# Fitting a nanobody to a RelE/ParE family toxin

A surface that mixes long, charged side chains with greasy ones poses a chemical problem: a binder must cover the nonpolar patches without stranding the charges beside them. The site here, a helical face and neighbouring strand on a RelE/StbE family addiction module toxin, is such a surface.

Target sequence: MRRLIWAKAFRRALKRIVKQRPDILPKVEKALRLLAEDPFHPELHSHKLKGQLERMWACSIDYDNRILFMFLKNPDSGADDVLLVSMGTHQEVY

Starting nanobody: QVQLVESGGGSVQPGGSLRLSCVVSGYILSIQLAGWFRQVPGKGLEWVSGILADAGVTYYADSVKGRFTISQDNAKNTVYLQMNSLKPEDTAMYYCAALVELRGSGYSEYYWGKGTQVTVSS

Folding the sequences together gives this model.
Amino acid sequence: MRRLIWAKAFRRALKRIVKQRPDILPKVEKALRLLAEDPFHPELHSHKLKGQLERMWACSIDYDNRILFMFLKNPDSGADDVLLVSMGTHQEVY
Amino acid sequence: QVQLVESGGGSVQPGGSLRLSCVVSGYILSIQLAGWFRQVPGKGLEWVSGILADAGVTYYADSVKGRFTISQDNAKNTVYLQMNSLKPEDTAMYYCAALVELRGSGYSEYYWGKGTQVTVSS
Repeated sequence: MRRLIWAKAFRRALKRIVKQRPDILPKVEKALRLLAEDPFHPELHSHKLKGQLERMWACSIDYDNRILFMFLKNPDSGADDVLLVSMGTHQEVY
Repeated sequence: QVQLVESGGGSVQPGGSLRLSCVVSGYILSIQLAGWFRQVPGKGLEWVSGILADAGVTYYADSVKGRFTISQDNAKNTVYLQMNSLKPEDTAMYYCAALVELRGSGYSEYYWGKGTQVTVSS
């Protein structure tokens, strides 16, 4: 499994969104679990971003909500770590 | 090394109560996100309840809402599931799972427990 690192912006966004929509919690759990197992799992719909967000990836939590993440090199492992950068709707994260 | 160990399972009659515990041990800083899952042999894994303690939020599957209560004691690194008004349909192996922040590194990893059996029969 890959290690996850929670940026401050991600932690704040997760707390805000889950407070507003507690029903998203099982979907967030699934997305985080899949990101740790395989960031390219088909259910995540991961894709690379363009322009000013190059090096960023986005995956789906549900039809509206995304997680932005980056890969970080892990000198102690053959697999990159996943930095969780931000979370929110398409307009909030892009 | 991080371990999650469930306890508190057993056999009860319909209408009874059980309290499950999930103790997280190891060199950890915090439990970031925790939940309970259950599985009947031959069926898929069902999400039962989750807690994001630093947001003060809990959520439940419709099938257990009003009967089950998830809670977390950070001083003991323990997640609980209080199960009331148990039904035969609640019979399953119950697993806890958590995203756990490791001390020293700031990394979080996802861990599963080995499960504890709950049997509700008349």

Numbering runs sequentially along each chain, without an antibody scheme. All structures are models, and all binding effects are predicted from them rather than measured. Each round mutates the parent sequence, the best design so far.

## E101K/Y107F

Does E101K/Y107F bring stronger binding than the parent sequence? No, predicted binding is about the same. In CDR3, reversing the charge at 101 removes a salt bridge to target R11, while F107 still rests on target I5. That bridge seems dispensable here.

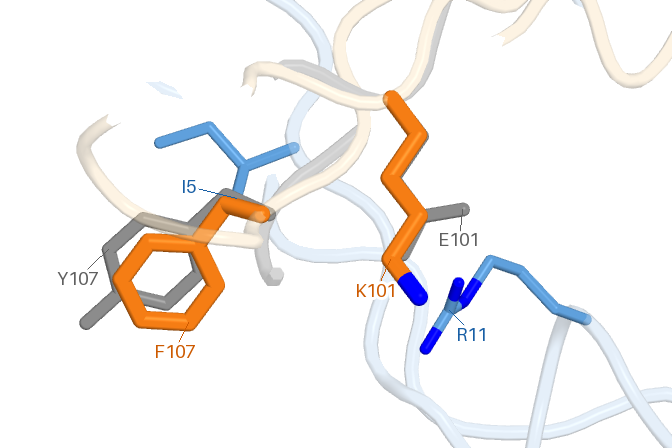
E101K/Y107F near target I5 and R11, with old side chains gray, new ones orange and target residues blue. Only one of the repeated predictions is pictured each time, with dashes for its possible hydrogen bonds; the text follows the consensus of the predictions, so the two can differ.

## A55W/Y107W/S108V/E109Y

Which way does A55W/Y107W/S108V/E109Y move binding? Sharply downward in the prediction, with no reliable pose. CDR2's small A55 lies against target K15 and K19, and CDR3's Y107 against target I5. Tryptophans may crowd these spots, but no single mutation can be blamed.

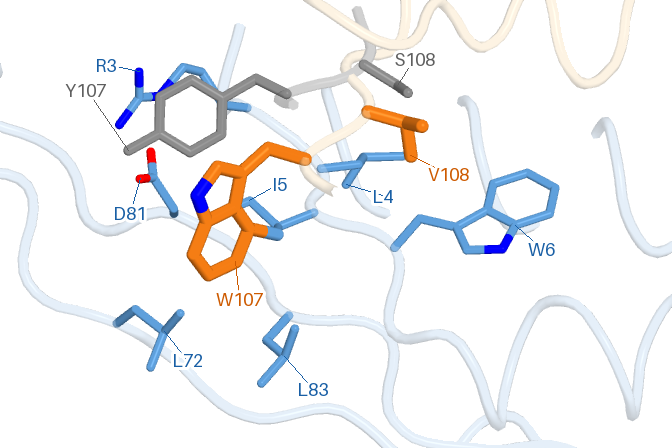
Y107W/S108V near target R3, L4, I5 and W6.

## G50R/L102K

Does G50R/L102K help, hurt or do neither? It hurts predicted binding badly. CDR2's R50 reaches target L25 and P26 and forms a salt bridge with E29. However, framework F37 leaves target E29, and binder E109 loses its bridge to target R3. Position 102 makes no lasting contact either way. The arginine may disturb more than it adds.

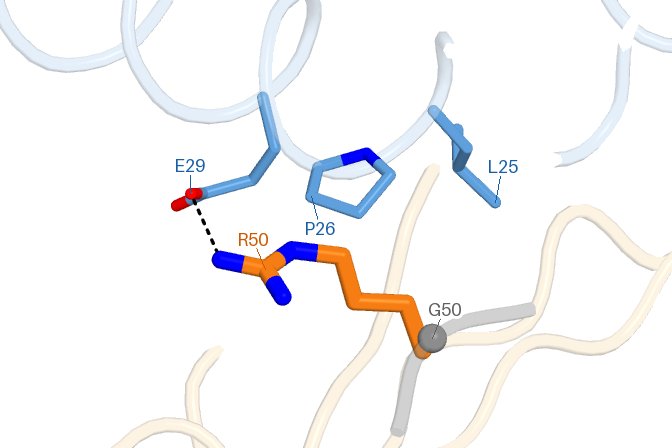
G50R beside target L25, P26 and E29.

## Y59H/S108H

Does Y59H/S108H strengthen binding? Yes, in the prediction, and it becomes the parent sequence. CDR2's H59 covers target P22, D23, L25 and P26, as tyrosine did. Where serine only grazed the strand, CDR3's H108 packs against target L4 and W6, pairs backbones with L4 and hydrogen-bonds to R11. This plausibly outweighs the loss of binder E109's salt bridge, though neither mutation is tested alone.

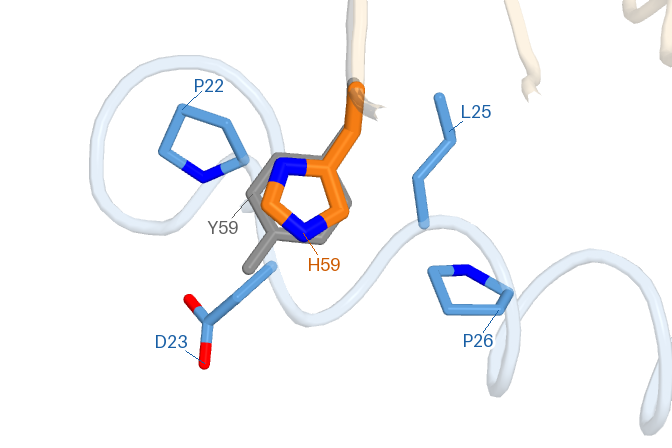
Y59H against target P22, D23, L25 and P26.

## G50Y/L52N/L99R/Y110F

In which direction does G50Y/L52N/L99R/Y110F shift binding? Predicted binding falls steeply, and no dependable pose emerges. CDR2's L52 covers target L14 and V18, and CDR3's L99 covers target L32, so polar replacements probably suit them poorly. The variant also adds bulk at 50 and removes the hydroxyl that bonds to target E29.

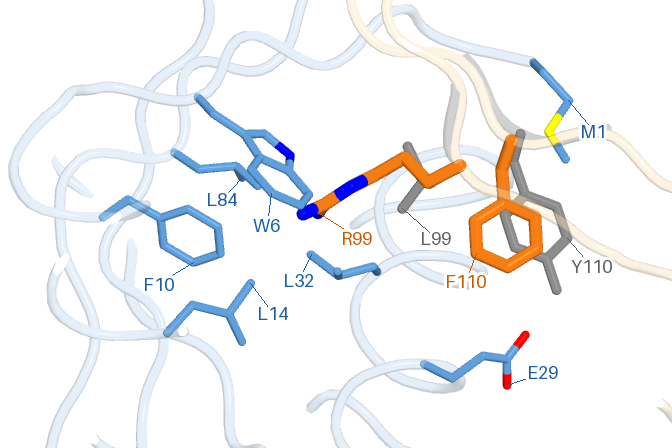
L99R/Y110F overlaid on the parent pose near target W6, F10, E29 and L32.

## G106N/Y110M

Is G106N/Y110M helpful, harmful or neutral? Harmful, the model predicts. CDR3's M110 keeps target M1 but gives up tyrosine's contact with target R33 and hydrogen bond to E29. Binder N106 merely brushes target I5, and a new bridge from binder D54 to target K15 apparently cannot compensate.

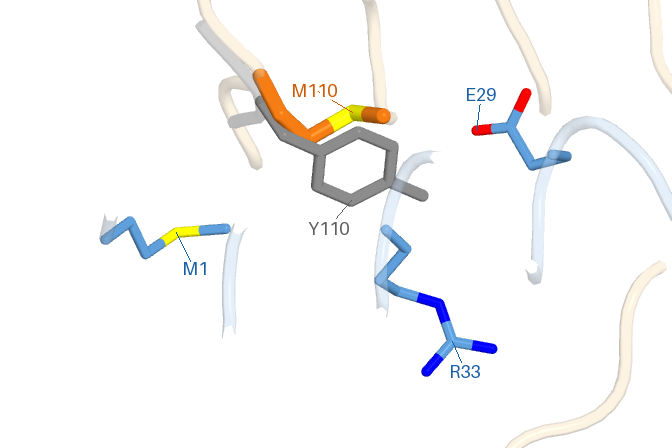
Y110M near target M1, E29 and R33.

## L33E/E101Y/Y107F/Y110L

Does L33E/E101Y/Y107F/Y110L outperform the parent sequence? No, computed binding is far weaker, and the pose is uncertain. CDR1's L33 sits against target L25 and E29, where a glutamate would face a like charge. The CDR3 mutations also remove polar links to target R11, R3 and E29, so the cause is unresolved.

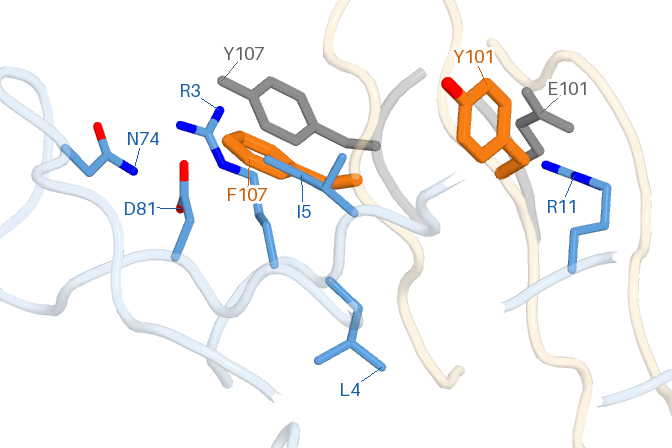
E101Y/Y107F overlaid on the parent pose near target R3, I5 and R11.

## Y107R/E109Y

Where does Y107R/E109Y take binding? Downward, as modelled. Binder Y109 hydrogen-bonds to target R3 and adds packing on I5. But binder R107 puts a positive charge near target R3, where tyrosine made a hydrogen bond, and binder H108 loses its backbone pairing with target L4. Repulsion in this pose may contribute.

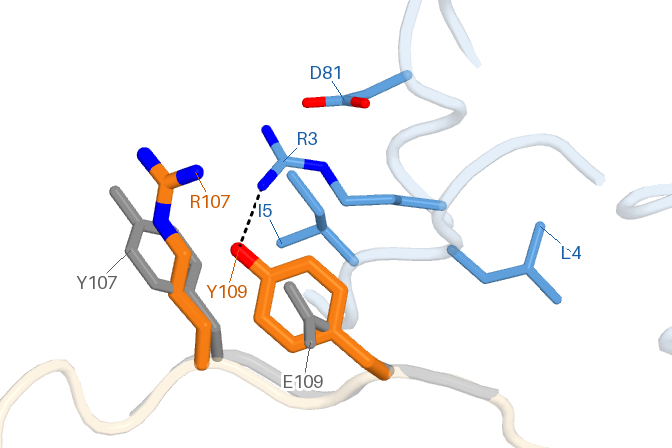
Y107R/E109Y near target R3, L4, I5 and D81.

## A55D/H59Y

Does A55D/H59Y help, hurt or change nothing? It greatly hurts predicted binding and leaves no trustworthy pose. An aspartate in CDR2 near target K15 and K19 looks attractive, but burying it against their carbon stems could be costly. The return to tyrosine over target P22 and P26 may also matter.

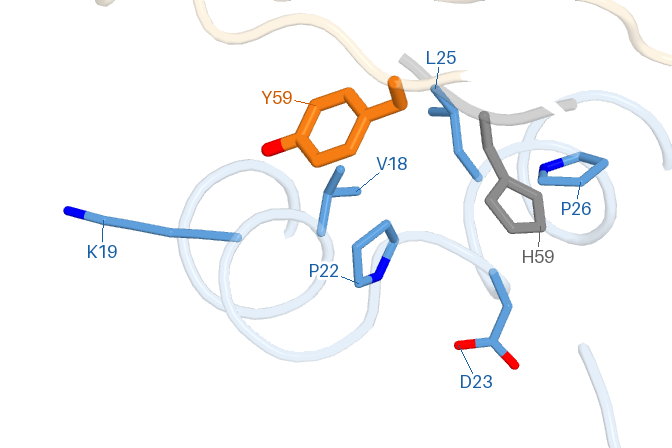
H59Y near target P22, D23, L25 and P26.

## L99Y/Y110F

Does L99Y/Y110F tighten binding? No, the prediction roughly matches the parent sequence. Binder Y99 extends from target L32 to W6 and E29 and adds backbone-directed hydrogen bonds. Binder F110 keeps target R33 but loses M1 and the bond to E29. Gains and losses may cancel.

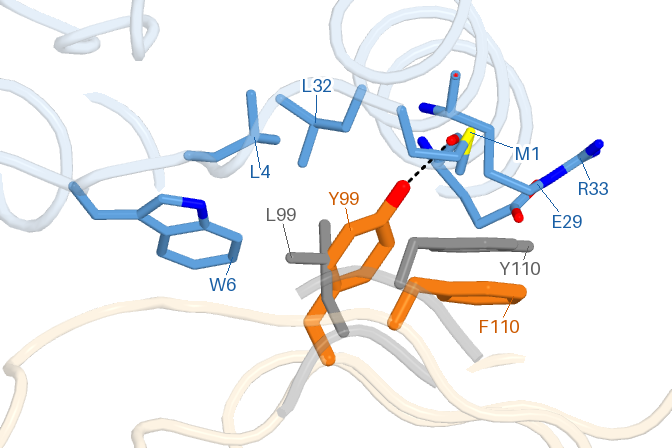
L99Y/Y110F among target M1, W6, E29, L32 and R33.

## Q32F/E109Y

How does binding respond to Q32F/E109Y? Predicted binding rises, and both mutations are carried forward. In CDR1, glutamine touched only target W6, whereas F32 spans W6, R11, L14 and K15. Binder Y109 keeps target R3, adds I5 and makes a backbone hydrogen bond to W6. Both rings probably suit the nonpolar residues and the carbon stems of the charged ones.

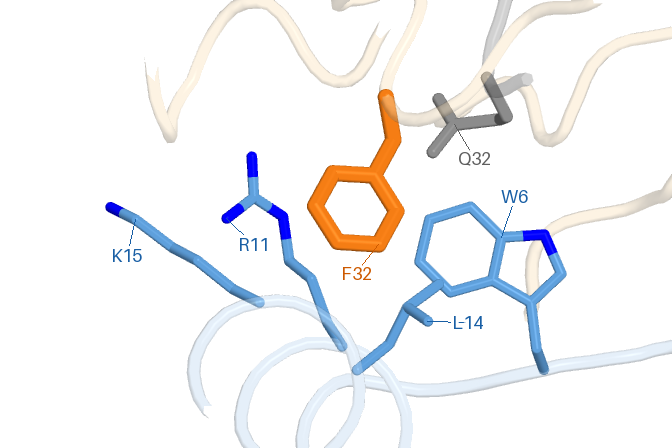
Q32F against target W6, R11, L14 and K15.

## L29F/Y110V

Is L29F/Y110V a help, a hindrance or neutral? A hindrance to predicted binding. In the parent sequence, Y110 now pairs backbones with target L4 and packs on L32 and A36. V110 holds none of this, a likely cost, while CDR1's position 29 makes no lasting contact in either form.

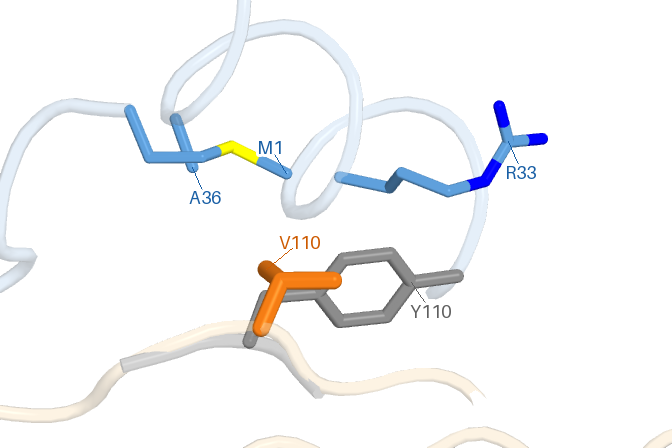
Y110V near target M1, R33 and A36.

## G56S/Y107R/H108K/Y110V

Does G56S/Y107R/H108K/Y110V bind more strongly than the parent sequence? Yes, according to the model, and it takes over as parent. This time binder V110 keeps the backbone pairing with target L4, while K108 preserves histidine's pairing with target W6. Binder L99 gains target F10, and framework W112 gains target L32. Binder S56 and R107 have no persistent contacts, so R107 gives up tyrosine's packing but avoids target R3. The contacts only partly explain the gain, and the effects of Y107R and Y110V seem to depend on context.

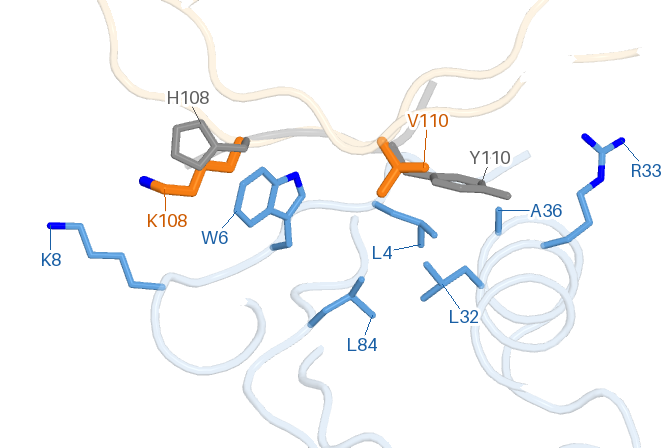
H108K/Y110V near target L4, W6, K8 and L32.

## F32L/H59Y/K108S/Y109E

Which way does binding go with F32L/H59Y/K108S/Y109E? Far down, in the prediction. The binder's leucine at 32 loses target W6 and L14, S108 keeps its backbone bond but stops packing on W6, and E109 trades target I5 and its W6 bond for a bridge to R3. Binder Y59 keeps the same partners. Salt bridges seem a poor substitute for this packing.

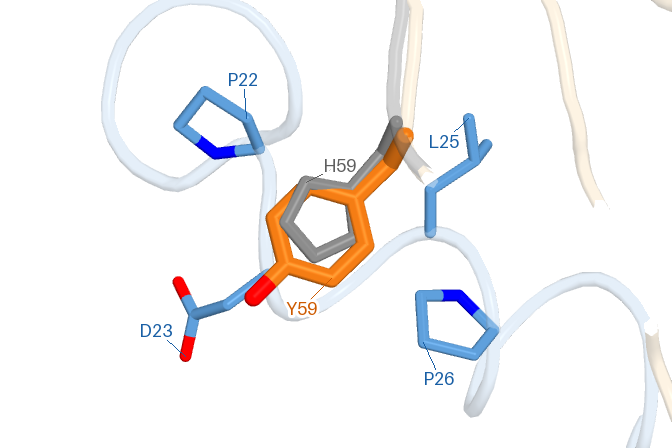
H59Y beside target P22, D23, L25 and P26.

## F32M/K108I

Does F32M/K108I help, hurt or leave binding alone? It hurts predicted binding severely. Binder M32 retains only target R11, and I108 touches target W6 without the backbone bond. Framework F37 and L45 also lose target contacts. Like leucine, methionine seems unable to replace the flat ring at 32.

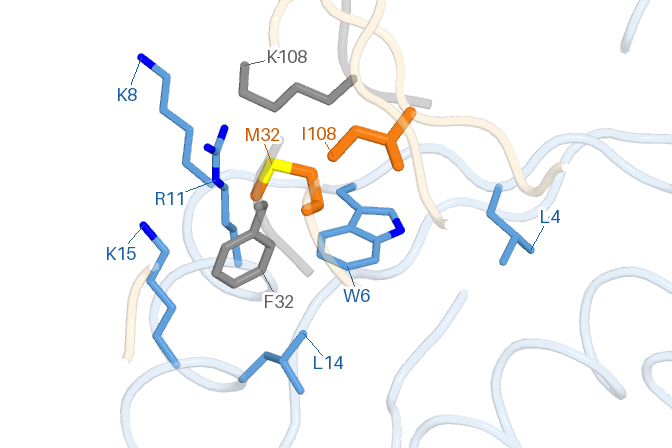
F32M/K108I near target W6, R11, L14 and K15.

## L33V/A34L/I51F/V110L

Does L33V/A34L/I51F/V110L improve binding? No, it is predicted to be much weaker, with no convincing pose. Binder positions 33, 34 and 51 all lie near target E29, and V110 pairs with target L4. Reshaping them together may spoil the fit, though there are no contacts to confirm it.

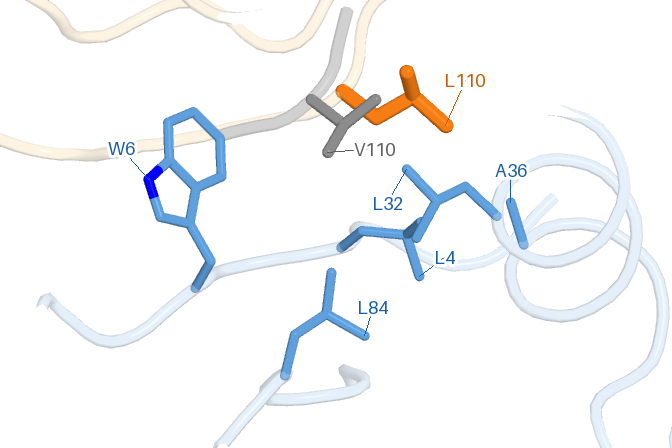
V110L near target L4, W6, L32 and A36.

## What the predictions favor

The best design combines Y59H/S108H, Q32F/E109Y and G56S/Y107R/H108K/Y110V. Its modelled interface is confident, and its predicted binding is far better than the start's.

Final sequence: QVQLVESGGGSVQPGGSLRLSCVVSGYILSIFLAGWFRQVPGKGLEWVSGILADASVTHYADSVKGRFTISQDNAKNTVYLQMNSLKPEDTAMYYCAALVELRGSGRKYVYWGKGTQVTVSS

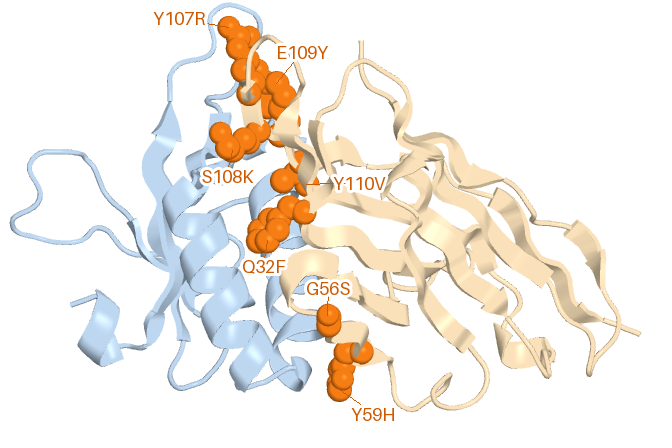
The final complex, with the target pale blue, the binder pale orange and side chains that differ from the start as orange spheres.

The predictions favor a CDR3 that pairs backbones with target L4 and W6. That goes with lysine or histidine at binder position 108, tyrosine at 109 over target R3 and I5, and a residue at 110 that holds the pairing. They also favor phenylalanine at 32 across target W6, R11 and L14, leucine or tyrosine at 99, and histidine at 59 over the target's P22 to P26 stretch. Nonpolar binder residues L33, L52, A55 and V57 cover the helices, supported by framework F37, L45, W47 and W112.

The models suggest avoiding bulk at binder positions 50 and 55, acids at 33 and 55, a positive charge close to target R3, and salt bridges bought at the cost of packing. Because mutations always come in groups, each of these preferences remains an inference.